# Fitting a minibinder to a LuxR-type protein

How does a small helical protein grip a surface that is part grease and part charge? Hydrophobic side chains need snug partners, while charged ones must be repaid for any water they give up. Our target, an HTH luxR-type domain-containing protein from Marinomonas, presents both kinds.

Target sequence, possibly one domain of the protein: MKKIHAIIIERGPLSPKEAAVLRYLCEGYLQKQIALKLFRSQSTVGKHIESISRKLDSHCAAEIVSMSVAMGLVKVEIREQTNTPIKALLIFLIINMLFIQTDGRRPPRPIRTVRISRTIRTQRES

Starting binder, 67 residues: SRRDAILRLLYSLWRNYFRTRRAIERRYPDEGDEAGIMLLEINEEAFEDIDDFLIRMLDEVDEEEAQ

The two are predicted to dock like this:
Amino acid sequence: MKKIHAIIIERGPLSPKEAAVLRYLCEGYLQKQIALKLFRSQSTVGKHIESISRKLDSHCAAEIVSMSVAMGLVKVEIREQTNTPIKALLIFLIINMLFIQTDGRRPPRPIRTVRISRTIRTQRES
Amino acid sequence: SRRDAILRLLYSLWRNYFRTRRAIERRYPDEGDEAGIMLLEINEEAFEDIDDFLIRMLDEVDEEEAQ
């Protein structure tokens, strides 16, 4: 299955968060979906879209995408998406295991039984 | 609920993606290192495929509840 992939070439007048929203807009995601991908509320994403609209002198999502590509802020390309959800999960788990420290040479000490009683009293000052 | 479970999976997936991404970047700090570039791309592709699947499932749940 083919999918649109967008790469931010230059942020231009956009903040890093606005650039992230722009990237997903260029990939064809809806505001609700962008909110889920960024772990933000729809209202927050909406405010970013309004800010992008002002900065790019654009009035709708289609115009935002067209303007961002024309200004050289974004490059879009078609990418083949071939991973099934099961394959993707297996790949993700394997990479996760390769890069998490796995030297469980000893069990962790129960820090909470000793350090908590002393540390909690000290941390109350904050 | 199924909605709450899917949301928890999305959050967990999102958190683990960034943790693993940072671990790859620490292991391969040179941005030109081909092994690091390949691993970052593989990790991102796998994440996006799972994320898209979970978001689609969440949309189906929301549509069923709106009926």

Every structure and outcome here is computed, not measured. Each mutant is built from, and compared with, the current lead. Mutated residues are the binder's, and the partners they contact are the target's.

## 1. N43A + D49L + F53Y

Binder Asn43 rests on the target's Ile95, Asp49 hydrogen-bonds to Asn83, and Phe53 lies against Pro85. Do these mutations weaken or strengthen the association?

Prediction: They weaken it. No reliable pose emerges, so contacts cannot identify the cause. The starting design remains the lead.

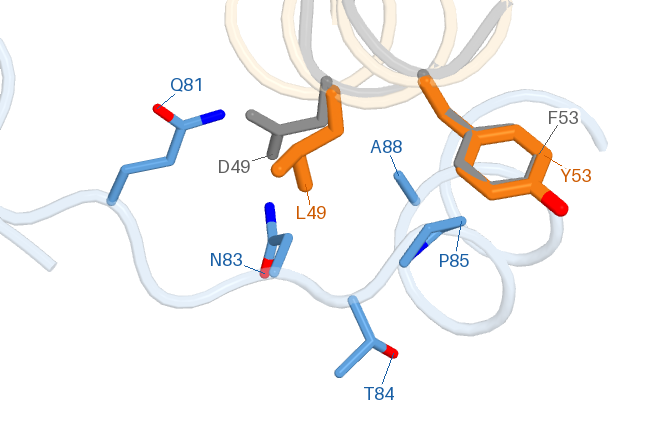
D49L + F53Y laid onto the earlier pose near target Asn83 and Pro85, with old side chains gray, new ones orange and target residues blue. These views use one predicted model apiece and draw its polar contacts as dashes; the text goes by what most predictions agree on, which may be fewer bonds.

## 2. N16M + T20A + L58V

Asn16 touches the target's Phe92, Thr20 meets Ile95 and hydrogen-bonds to Asn96, and Leu58 contacts Leu36. Is this mutant a stronger or weaker binder than the current lead?

Prediction: Stronger, and it becomes the lead. In a shifted pose, Met16 reaches Phe92 and Asn96, Ala20 only grazes the target, and Val58 keeps Leu36. Methionine's flexible, nonpolar chain may suit the aromatic ring, though its contribution is not isolated.

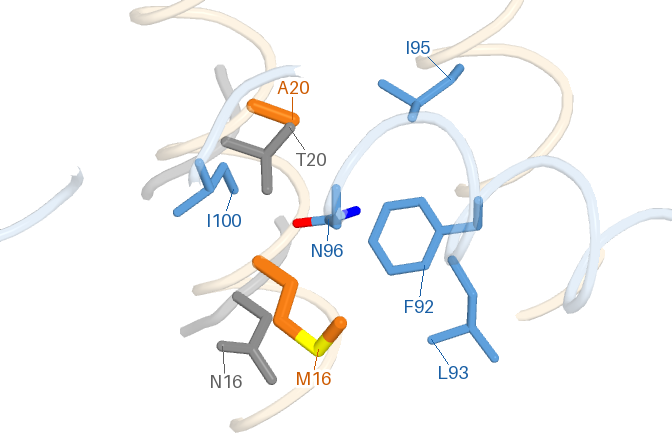
N16M + T20A near target Phe92, Ile95 and Asn96.

## 3. Y11R + A20T

Tyr11 leans on the target's Phe39, while Ala20 skims Ile95, Asn96 and Ile100. How does affinity change?

Prediction: It holds about steady, so the lead stays. Arg11 keeps the Phe39 contact, and Thr20 regains its Ile95 packing and Asn96 hydrogen bond. That bond may merely repay the cost of shedding water.

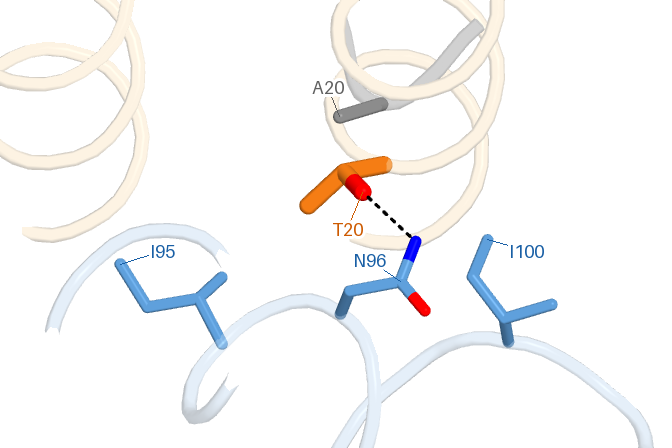
A20T beside target Ile95, Asn96 and Ile100.

## 4. W14V + A46L + D49S

Trp14 covers the target's Phe39, and Ala46 nestles among Ala88, Ile91 and Phe92. Asp49 touches Gln81 and hydrogen-bonds to Asn83. Does the association weaken or strengthen?

Prediction: It weakens sharply, and the mutant is dropped. Its placement is uncertain, but losing tryptophan's broad ring or crowding alanine's niche could be responsible.

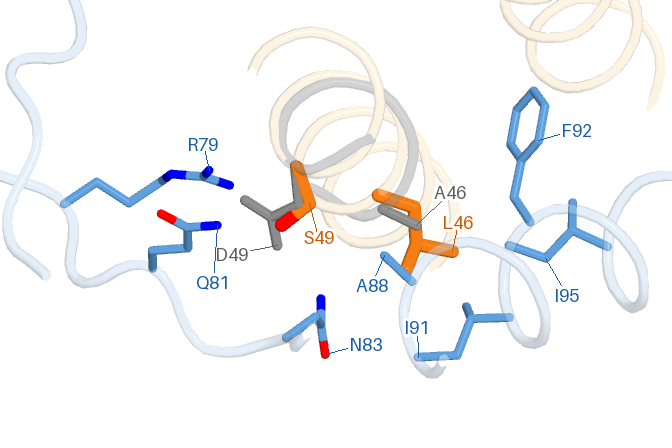
A46L + D49S laid onto the earlier pose near target Asn83, Ala88, Ile91 and Phe92.

## 5. A20G + Y28S

Ala20 brushes the target's Ile95, Asn96 and Ile100, and loop residue Tyr28 grazes Phe99. Is the mutant a stronger binder or a weaker one?

Prediction: Much weaker, with no dependable pose, so the lead stands. Such light contacts hardly explain this; glycine may instead destabilize the binder's first helix.

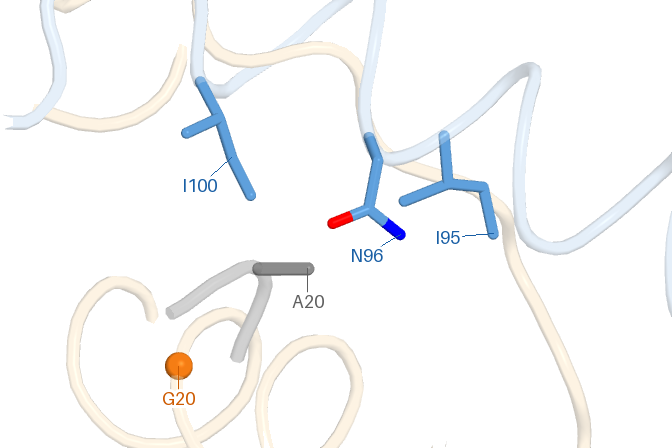
A20G laid onto the earlier pose beside target Ile95, Asn96 and Ile100.

## 6. A20N + I50F

Ala20 has the same light contacts, while Ile50 fits against the target's Ala88, Leu89 and Phe92. What happens to affinity?

Prediction: It stays about level, and the lead is kept. The pose moves, putting Asn20 on Ile95 and Phe50 on Pro85 and Ala88. Binder Tyr17 leaves Phe92 and Leu39 leaves Phe99, so gains and losses may cancel.

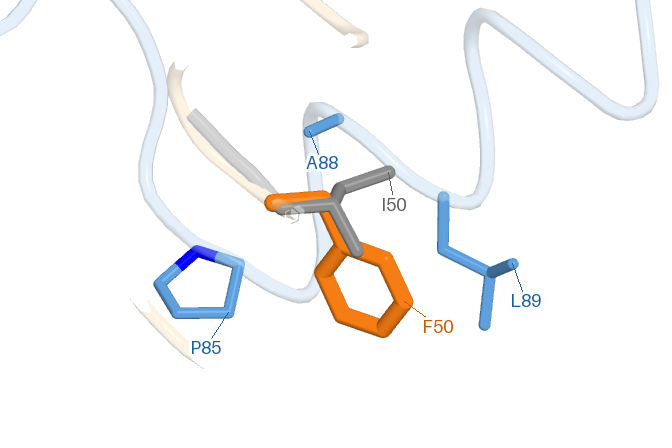
I50F near target Pro85, Ala88 and Leu89, with the old binder laid onto the new pose.

## 7. N43L + E44A

Asn43 sits against the target's Ile95, and Glu44 has no consistent partner. Does this pair weaken or strengthen the association?

Prediction: It weakens it, and is not kept. Without a trustworthy pose, contacts offer no explanation.

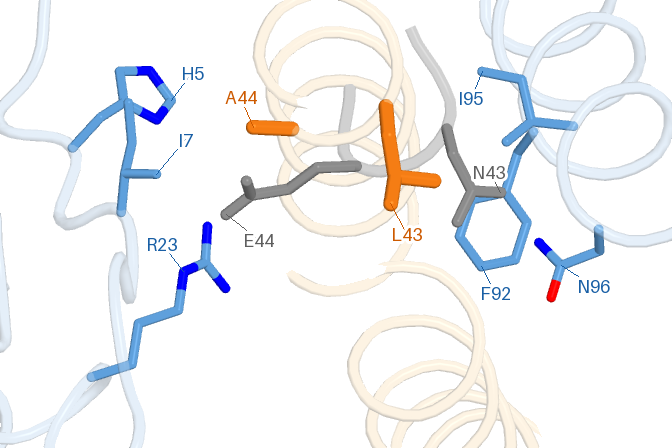
N43L + E44A near target Arg23, Phe92 and Ile95.

## 8. M16Y + D52V

Met16 lies on the target's Phe92 and Asn96. Asp52 forms salt bridges with Lys3 and Lys37 and hydrogen-bonds to Tyr29. Stronger binder or weaker?

Prediction: Far weaker, so the lead holds. The pose is unresolved. Valine cannot replace aspartate's polar bonds, a plausible cost, though the bulkier Tyr16 may also interfere.

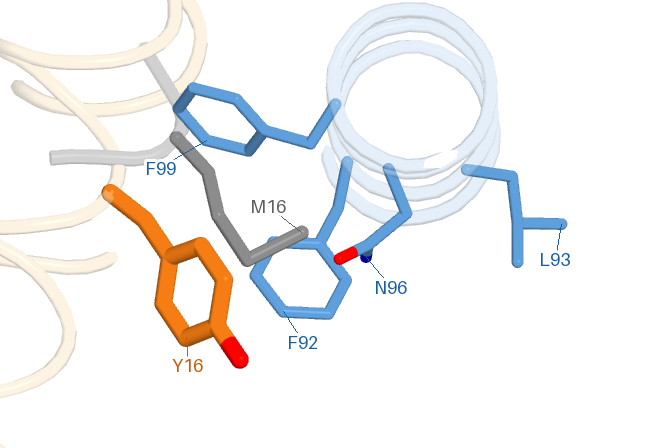
M16Y near target Phe92, Leu93 and Asn96.

## 9. F47Y + D59E

Phe47 contacts the target's Phe92, while Asp59 pairs with Lys32 and hydrogen-bonds to Gln33. How does affinity respond?

Prediction: It rises, giving a new lead. Tyr47 keeps Phe92 and adds a hydrogen bond to Arg112; Glu59 keeps Gln33 but loses Lys32. Elsewhere, binder Glu45 gains a salt bridge with Arg79. Tyrosine's hydroxyl may help by adding polar contact without sacrificing the ring.

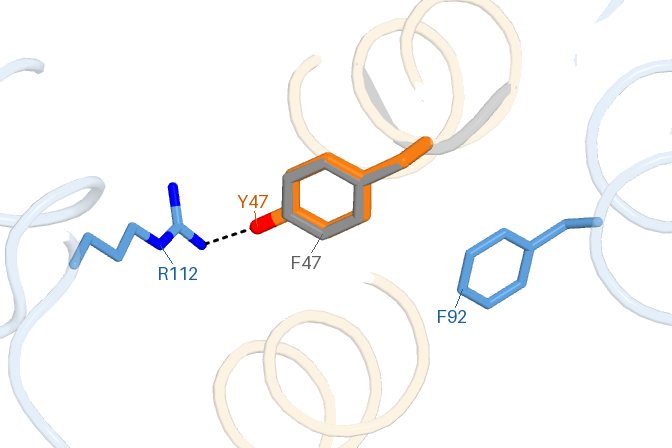
F47Y near target Phe92 and Arg112, with the old binder laid onto the new pose.

## 10. L10M + Y11R

Leu10 just reaches the target's Phe39 and Arg112, and Tyr11 rests on Phe39 and Pro110. Do these mutations weaken or strengthen the association?

Prediction: They strengthen it, and both carry forward. Met10 and Arg11 each settle against Phe39. Since mutant 3 included Y11R without a gain, methionine's longer reach is the likelier explanation, although the backgrounds differ.

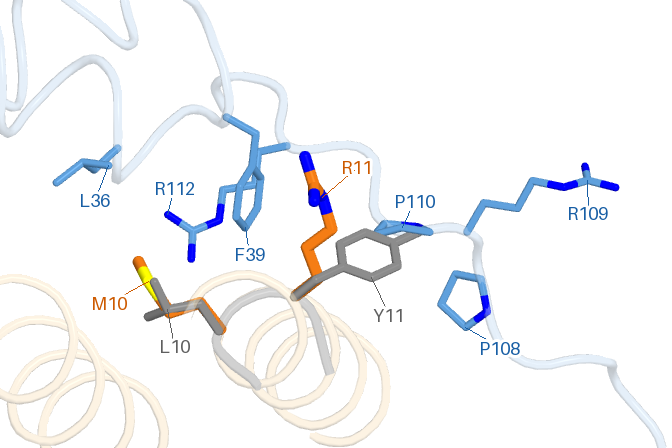
L10M + Y11R near target Leu36, Phe39 and Pro110.

## 11. E31A + I55M + E59Q

Glu31 touches the target's Arg118, Ile55 lies across Leu36 and Lys37, and Glu59 hydrogen-bonds to Gln33. Is the mutant stronger or weaker than the current lead?

Prediction: Much weaker, and it is discarded. Met55 keeps the old contacts and adds Gln33, but Ala31 disengages and Gln59 loses the hydrogen bond. Binder Glu44 also loses a salt bridge with Arg23. Removing negative charge opposite this basic surface may be costly.

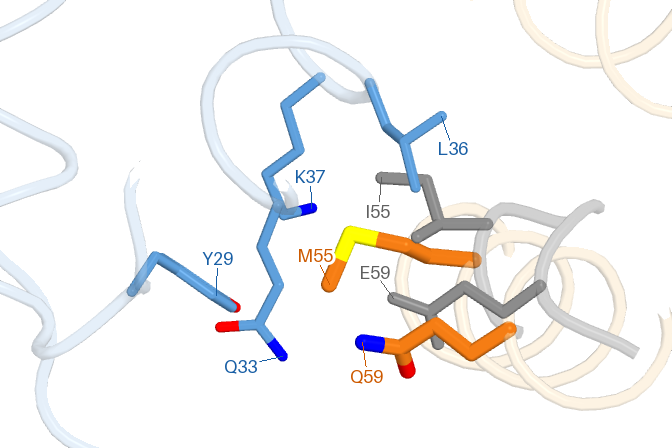
I55M + E59Q near target Gln33, Leu36 and Lys37.

## 12. N43D + I55D

Asn43 meets the target's Ile95, and Ile55 covers Leu36 and Lys37. What happens to affinity?

Prediction: It falls steeply, leaving the lead unchanged. No convincing pose is found. Both mutations put charge against hydrocarbon, where losing water is probably expensive.

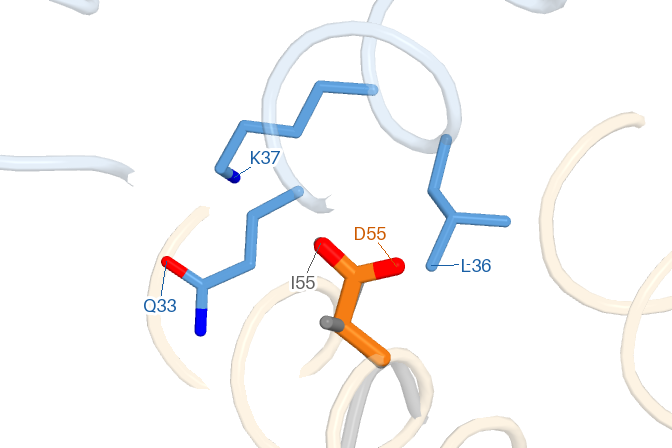
I55D laid onto the earlier pose near target Gln33, Leu36 and Lys37.

## 13. Y28Q + N43Y

Tyr28 now rests on the target's Phe99, and Asn43 on Ile95. Does the association weaken or strengthen?

Prediction: Neither, so the lead stays. In a shifted pose, Tyr43 contacts Phe92 and Ile95 and hydrogen-bonds to Asn96. Gln28 disengages, binder Ala23 leaves Phe99, and Ile42 leaves Ile95, which may offset the gain.

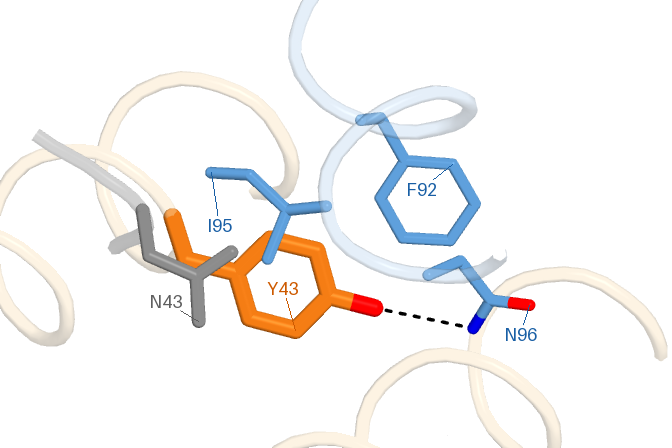
N43Y beside target Phe92, Ile95 and Asn96.

## 14. R15I + L39K + D62Q

Arg15 grazes the target's Pro108, Leu39 packs against Phe99, and Asp62 forms a salt bridge with Lys32. Stronger binder or weaker?

Prediction: Far weaker, and it is set aside. With the pose uncertain, likely suspects are the new charge beside Phe99 and the lost charge opposite Lys32.

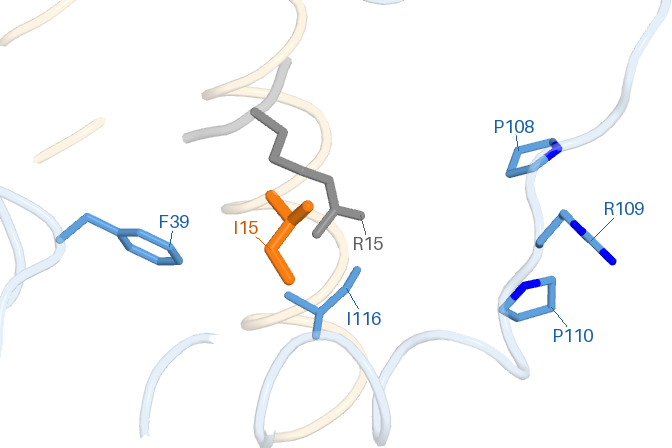
R15I near target Phe39, Pro108 and Pro110.

## 15. N43L + D49A

Asn43 touches the target's Ile95. Asp49 pairs with Lys3 and hydrogen-bonds to Gln81 and Asn83. How does affinity change?

Prediction: It rises, and this mutant takes the lead. Leu43 spans Phe92 and Ile95, while Ala49 only skims Gln81, Asn83 and Ala88. Leucine plausibly suits this oily patch, but N43L also appeared in the unfavorable mutant 7. Its value may depend on retaining Glu44 or on the other changes.

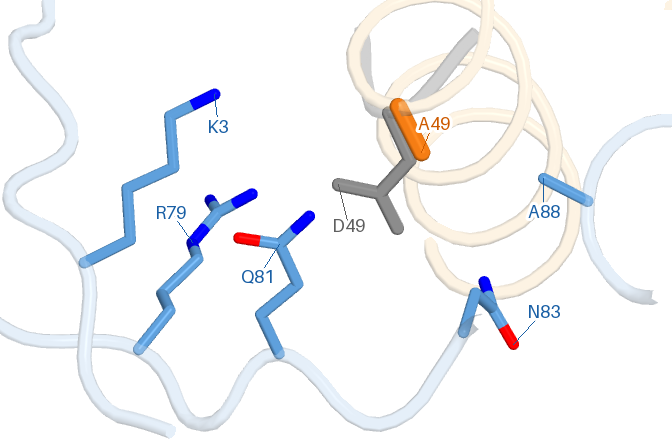
D49A near target Lys3, Gln81 and Asn83.

## 16. E25F + A46V + I50A

Glu25 brushes the target's Arg118. Ala46 fits among Ala88, Ile91 and Phe92, and Ile50 against Ala88, Leu89 and Phe92. Does the association weaken or strengthen?

Prediction: It weakens greatly, so the lead stands. The pose shifts: Phe25 meets Arg118, Val46 sits on Lys87 and Ala88, and Ala50 loses steady contact. Binder Leu13, Met16 and Tyr17 all leave Phe92. Crowding at 46 and a gap at 50 may together dislodge the helices.

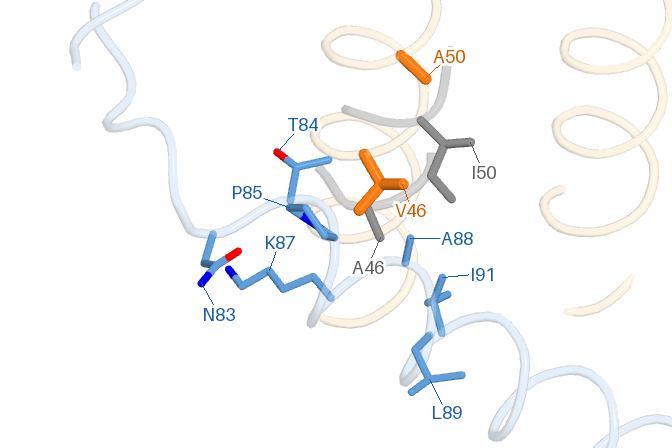
A46V + I50A near target Lys87, Ala88, Leu89 and Ile91.

## What this target wants

The best design is mutant 15, predicted to bind far better than the start, with a confidently modelled interface. It carries L10M + Y11R + N16M + T20A + N43L + F47Y + D49A + L58V + D59E.

Final sequence: SRRDAILRLMRSLWRMYFRARRAIERRYPDEGDEAGIMLLEILEEAYEAIDDFLIRMVEEVDEEEAQ

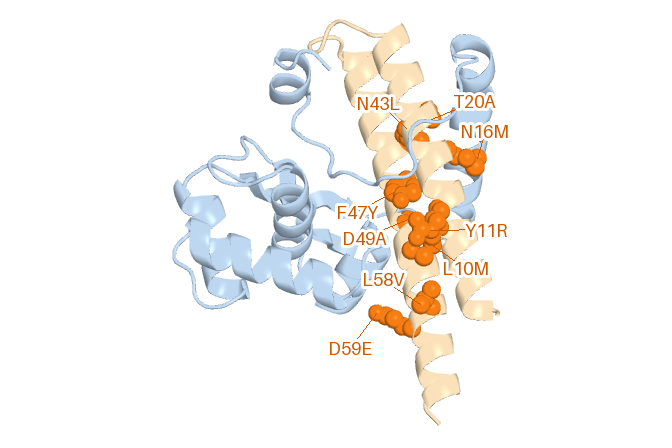
The final complex, with the target pale blue, the binder pale orange and side chains that differ from the start as orange spheres.

The predictions favor hydrophobic cover for the target's Phe92, supplied by binder Leu13, Met16, Tyr17, Leu43, Ala46, Tyr47 and Ile50. Similar packing places binder Met10 and Trp14 on Phe39, Leu39 on Phe99, and Ile55 and Val58 on Leu36.

Around these patches, they favor acids facing the target's basic residues: binder Asp52 with Lys3 and Lys37, Asp62 with Lys32, and Glu44 and Glu48 with Arg23. Binder Asp49 appears dispensable despite its polar bonds, and position 20 accepts alanine, threonine or asparagine.

Because mutations came in groups, the cautions are inferences. The predictions argue against enlarging binder Ala46, shrinking Trp14 or Ile50, placing glycine at 20, neutralizing Asp52 or Asp62, and putting charge at the hydrophobic contact positions 39, 43 and 55.